A minibinder for a DUF4304 domain-containing protein

The target is a DUF4304 domain-containing protein from a Paracoccaceae bacterium.

Target sequence: MTHKEHRQAMETALKSILVPDLRARGFRGSFPHFRRQTDDRVDFLSIQFKRSGGSFCVEIGQTGPDGLTEGPFRDRPVAKLDVTYLKDRLRLGSRPHEGISDHWYVFGPASYDPPAPMSDHDAIARDVVGHVAIDGEAWWDTHARTL

Starting binder sequence: MERDIDWLEEAVARIRRRGDDYTEDMKVVILEFILMLREALRVSRDRRVRRRVRRMLRRFRELKRRKRPIREADVEEALRLLRRVAAEERRRQQ

Modelled complex:
């Protein structure tokens, strides 16, 4: 399988496994950007694939209930916000308590690599679900919002 | 306008730390430049600055349309213009 075939298979696994779990948790939006509005806050999750292929990251964030109150996007409606507008984020799978803020889920070859056999893309998507369920929900519940 | 410029500089620094791959973050940074250059064009009274801002605005719109990454030279020029317009605006409000 080429890097493009791996990328498409990984997106399919995320859409079939992760996205339904996000919906069950109350998230709305469409791949790759999701948001969950409550009375007190908006929780955000976004998926970003490396341009060169082979890996993606998942980042989460949070705003108050009205979205951004300052900066160039302060008038942008919550429905059009996603993690990429936010400064304060958690990268799922990272270890911030150790100063490691970066993490990539590796699922296949990059564009400069030879073709590779089918990966277990469903297992990777299930790993993301697990990280959302524990680390993501904990971060959203305990993260102190600043303006 | 100056706090928005600081926000933009931090956003550029953040995507540089992530490497060269085009990501969703790059899309937002390009949009942020477009929005700020449009505002700069609206408020500036200096004909030479307005002409340069209009040229940069066209450049960033092209980057958005073609999904191309930002070049360092474009960032430097756009930030310089934005700070010049912010200084112009500050003087008018004294």
């Amino acid at each position: 399988m080429t890097h493009k075939e791996h990328r498409q298979a990984m997106e399919t696994a995320l859409k079939s496994i992760l996205v339904p779990d996000l919906r069950a948790r109350g998230f709305r939006g469409s791949f790759p950007h999701f948001r969950r509005q409550t009375d007190d806050r908006v929780d955000f999750l976004s998926i970003q694939f490396k341009r060169s292929g082979g890996s993606f990251c998942v980042e989460i964030g949070q705003t108050g209930p009205d979205g951004l109150t300052e900066g160039p996007f302060r008038d942008r409606p919550v429905a059009k916000l996603d993690v990429t507008y936010l400064k304060d984020r958690l990268r799922l799978g990272s270890r911030p308590h150790e100063g490691i803020s970066d993490h990539w889920y590796v699922f296949g070859p990059a564009s400069y690599d030879p073709p590779a056999p089918m990966s277990d893309h469903d297992a990777i998507a299930r790993d993301v679900v697990g990280h959302v369920a524990i680390d993501g929900e904990a971060w959203w519940d305990t993260h102190a919002r600043t303006l | 306008m100056e706090r928005d410029i600081d926000w933009l500089e931090e956003a550029v620094a953040r995507i540089r730390r992530r490497g060269d791959d085009y990501t969703e973050d790059m899309k937002v940074v390009i949009l942020e430049f477009i929005l700020m250059l449009r505002e700069a064009l609206r408020v500036s009274r200096d004909r030479r600055v307005r002409r340069r801002v209009r040229r940069m605005l066209r450049r960033f719109r092209e980057l958005k349309r073609r999904k191309r990454p930002i070049r360092e030279a474009d960032v430097e020029e756009a930030l310089r213009l934005l700070r010049r317009v912010a200084a112009e605006e500050r003087r008018r409000q004294q």

Every structure and effect described here is computed, and none rests on a binding measurement.

The first variant combines D to E at position 6, in the binder's first helix, with V to A at position 53, in its third, and predicted binding is improved. Neither position touches the target consistently before or after, although binder R14 now lies against target R89. The contacts offer no clear explanation, and neither replacement can be credited alone. Both enter the parent sequence, the best design so far.

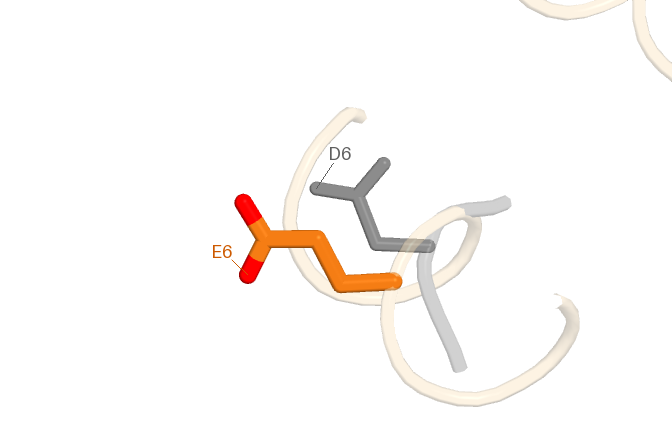
D to E at position 6, with the old side chain gray and the new one orange; target residues, blue in the close-ups, are too distant to appear here. Only one of the repeated predictions is pictured each time, with dashes for its possible hydrogen bonds; a bond that most other predictions lack is treated as absent in the text.

With E to D at position 24, in the second helix, computed binding is essentially unchanged. The glutamate rests against target H33 and Q48, while the shorter aspartate hydrogen-bonds to H33. Either acid appears to suit this site, and the parent sequence keeps E24.

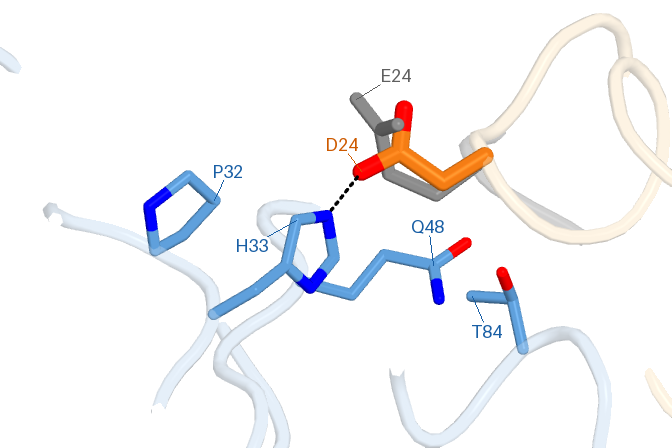
E to D at position 24, with target P32, H33, Q48 and T84.

Replacing R with D at position 14, in the first helix, is strongly disfavored by the calculation. The arginine lies against target R89 despite their shared positive charge, so an acid might seem a better partner. Yet the variant cannot be placed on the target with confidence, leaving no contacts to interpret. The long arginine may supply packing that aspartate cannot, or help stabilize the binder's own helix.

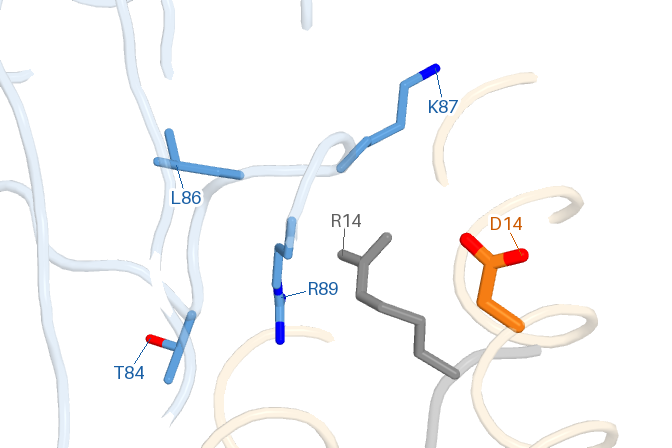
R to D at position 14, with target T84, L86, K87 and R89.

The variant with E to N at position 10, also in the first helix, ranks lower. The glutamate lies along target K87 and forms a salt bridge with it, whereas the neutral asparagine only grazes the lysine. Other contacts shift too, but the lost charge pair is a likely cause.

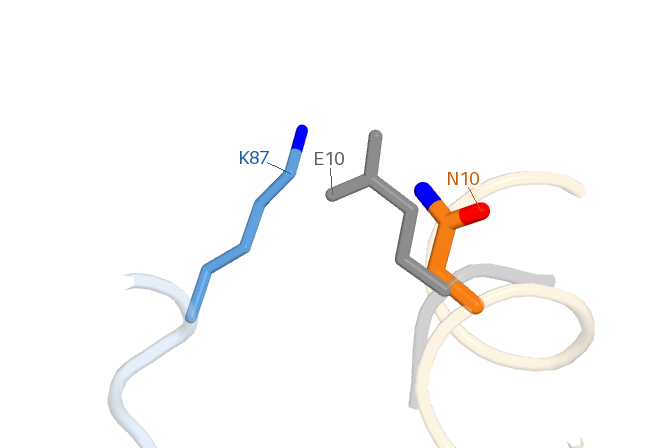
E to N at position 10, with target K87.

E to D at position 10 leaves predicted binding about level. Aspartate preserves both the packing and the salt bridge with target K87, which suggests that charge matters more here than length. Binder D21 loses contacts with target R51 and S52 without evident cost. E10 stays in the parent sequence.

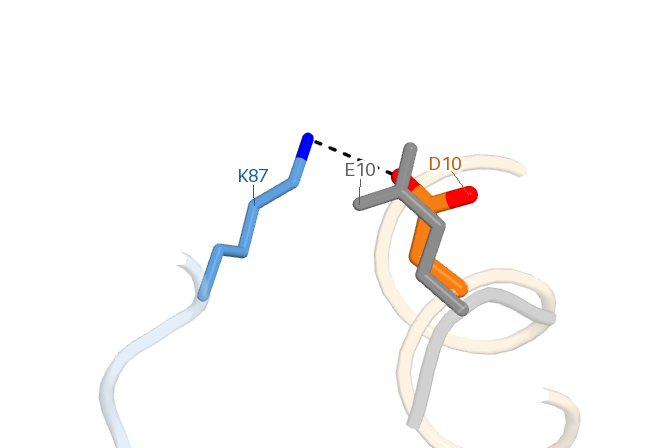
E to D at position 10, with target K87.

When L is changed to I at position 31, in the second helix, computed binding goes down. Leucine meets the ring of target F73, but isoleucine has no lasting contact with the target. Branching nearer the backbone may leave it poorly shaped to reach the ring, and new contacts elsewhere, including binder W7 with F73, evidently do not compensate.

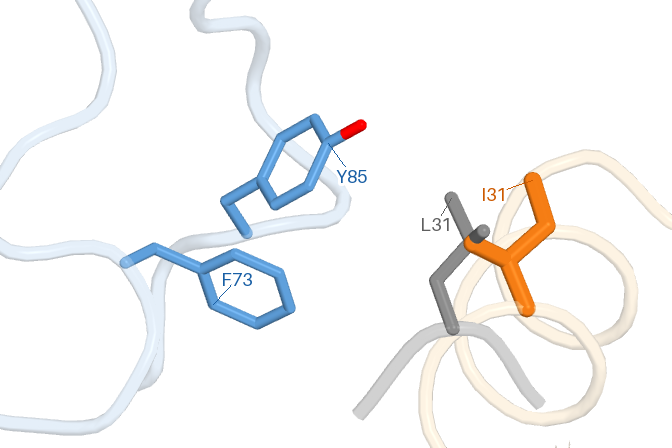
L to I at position 31, with target F73 and Y85.

D to R at position 21, in the loop between the binder's first two helices, is inferior by the score. Aspartate sits against target R51 and hydrogen-bonds to S52, and arginine keeps neither contact. A long cation is probably a poor substitute for a compact hydrogen-bond acceptor beside a target loop bearing K50 and R51.

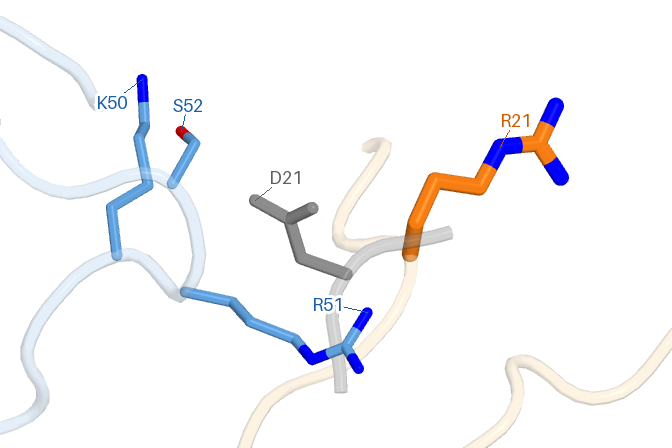
D to R at position 21, with target K50, R51 and S52.

Predicted binding is reduced by E to R at position 10. The salt bridge with target K87 gives way to two neighboring positive charges. Taken with the asparagine and aspartate variants, this points to a preference for an acid opposite the lysine.

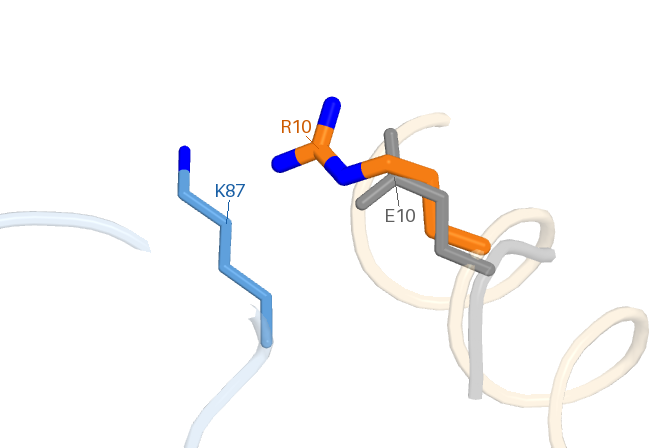
E to R at position 10, with target K87.

A variant pairing W to Q at position 7 with L to V at position 31 ranks below the parent sequence. The tryptophan, in the first helix, spreads across target L68, E70, G71, P72 and K87, while glutamine merely brushes G71 and P72. Valine maintains the contact with target F73. Loss of the broad indole surface is a plausible cause, but the two replacements cannot be separated here.

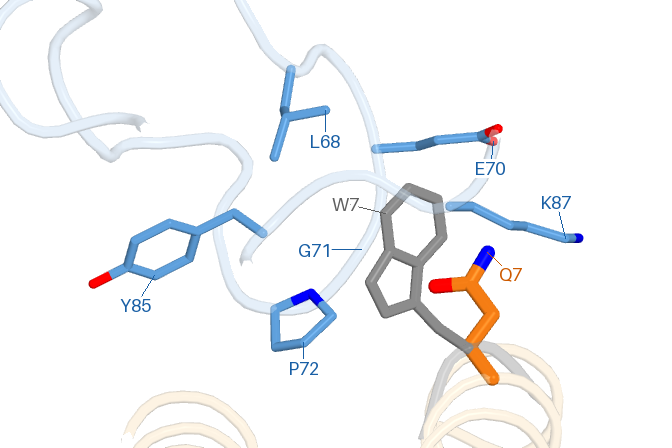
W to Q at position 7, with target L68, E70, G71, P72, Y85 and K87.

R to D at position 18, in the first helix, is favored by the calculation. Arginine forms a salt bridge with target E59 but also lies near the positive R89 and R91. Aspartate instead pairs with R91 and contacts W104, although it approaches the negative D102. Relief of repulsion and the new pairing probably outweigh the lost bridge. Hydrogen bonds also appear from binder E24 and D25 to target Q48, and between the backbones of binder Y22 and target R51. D18 joins the parent sequence.

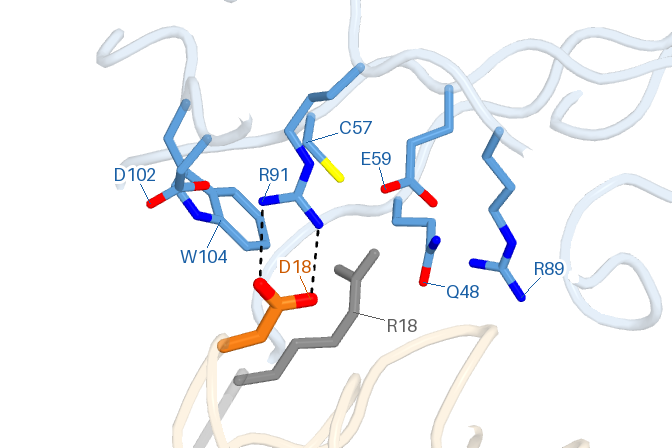
R to D at position 18, with target Q48, C57, E59, R89, R91, D102 and W104.

Computed binding goes down with D to L at position 21. In the current parent sequence, aspartate nestles against target K50, R51 and S52, hydrogen-bonding to S52 and to the backbone of both R51 and S52. Leucine makes only glancing contact with R51, and the neighboring backbone bond from binder Y22 disappears. Like arginine, it lacks the acceptor atoms that this loop seems to reward.

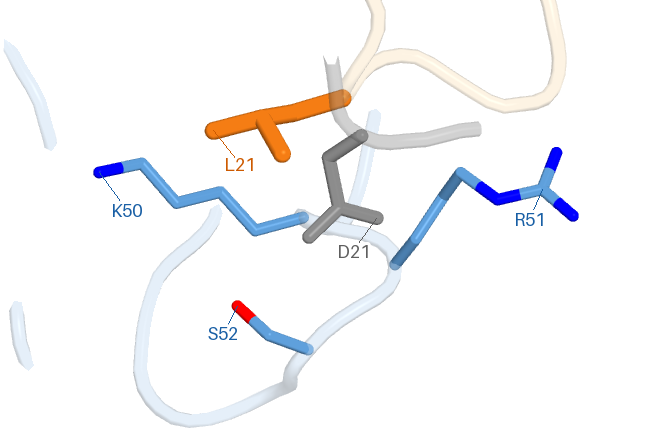
D to L at position 21, with target K50, R51 and S52.

W to H at position 7 is disfavored by the calculation. Tryptophan covers target E70, G71, P72 and K87, but histidine just skims G71 and K87. This single replacement supports the inference that the site needs a broad surface, which a small aromatic ring does not provide.

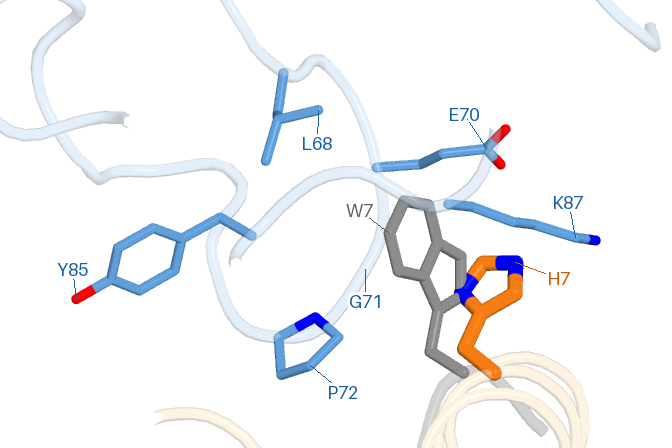
W to H at position 7, with target L68, E70, G71, P72, Y85 and K87.

For E to W at position 32, in the second helix, predicted binding is reduced. Both side chains rest against target P72 and F73, so the larger ring gains no new partner. The contacts leave the decline unexplained.

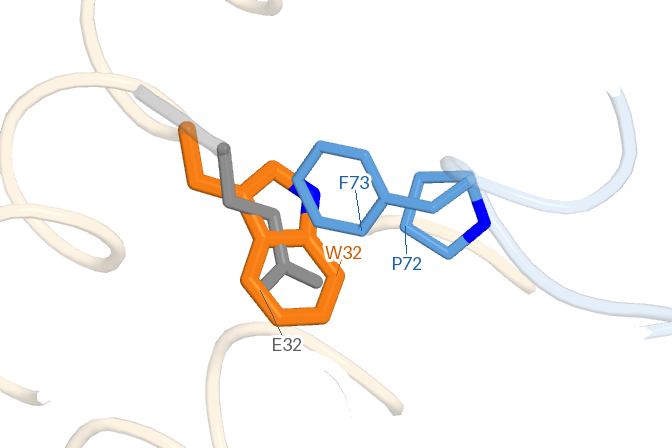
E to W at position 32, with target P72 and F73.

The variant carrying M to V at position 36, further along that helix, ranks about even with the parent sequence. Valine sits more firmly against target P72 than methionine does, while the backbone bond between binder Y22 and target R51 is lost. These changes may offset each other or simply matter little. M36 is retained.

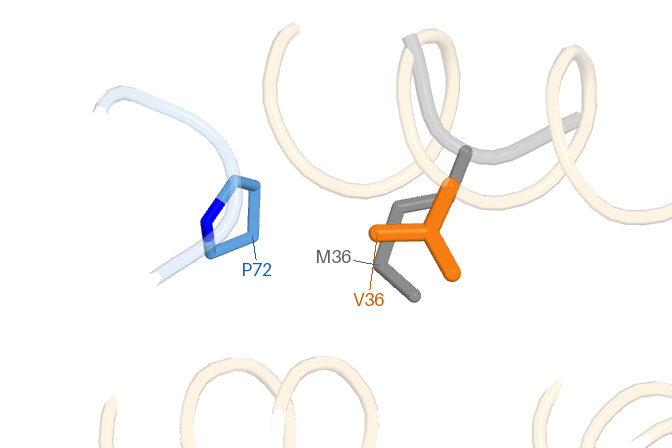
M to V at position 36, with target P72.

R to G at position 3, near the start of the first helix, is superior by the score. Arginine has no persistent target contact, and glycine comes only lightly against target P72. Elsewhere, binder W7 exchanges target E70 and G71 for F73, binder K67 reaches target R51, and binder D4 loses its salt bridge to target R74. Removing the side chain may let the binder settle differently, though similar shifts of W7 occur in lower-ranking variants and cannot alone explain the gain. G3 is kept.

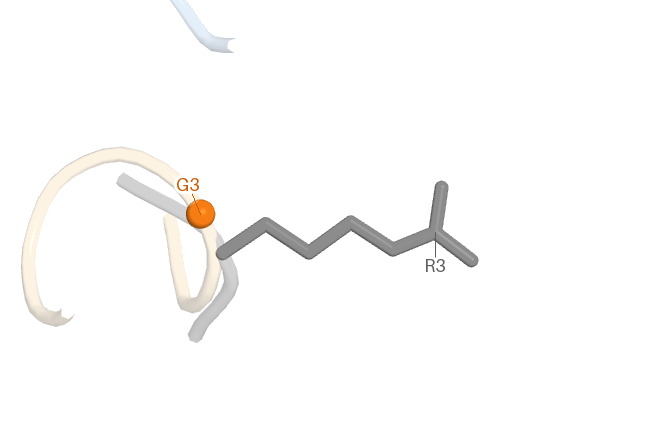
R to G at position 3, with the old binder superimposed on the new pose and no target residue near enough to draw.

This variant is the best overall, carrying G3, E6, D18 and A53. It ranks far above the starting design, and its interface is predicted with confidence.

Final binder sequence: MEGDIEWLEEAVARIRRDGDDYTEDMKVVILEFILMLREALRVSRDRRVRRRARRMLRRFRELKRRKRPIREADVEEALRLLRRVAAEERRRQQ

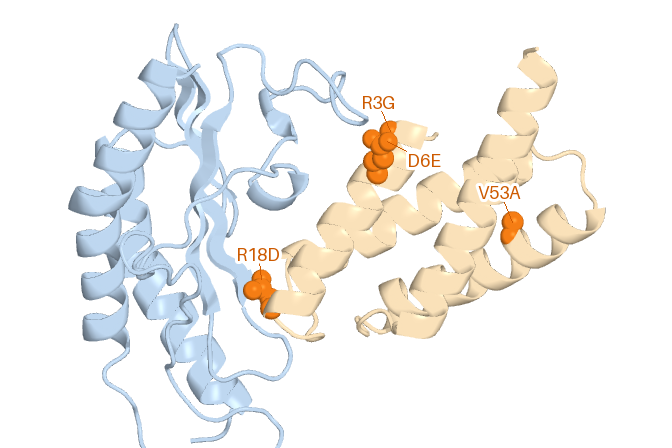
The final complex, with the target pale blue, the binder pale orange and side chains that differ from the start shown as orange spheres.

The predictions favor acids facing several of this target's basic loop residues: E or D at binder position 10 for K87, D at 18 for R91, and D at 21 for hydrogen bonds with the K50 to S52 loop. Binder position 24 accepts either acid beside target H33. In the final model, binder T23 and D25 also hydrogen-bond to target Q48, D25 pairs with target R89, and V28 rests against target T84 and Y85, though these binder positions are untested.

Around target P72 and F73, the calculation favors the broad ring of binder W7 and the retention of L31 and E32, with glycine preferred to arginine at position 3. It disfavors a smaller side chain at 7, asparagine or arginine at 10, arginine or leucine at 21, isoleucine at 31 and tryptophan at 32. Charge matching has a limit, however: binder R14 is best kept despite its nearness to target R89, since aspartate there brings the largest predicted loss.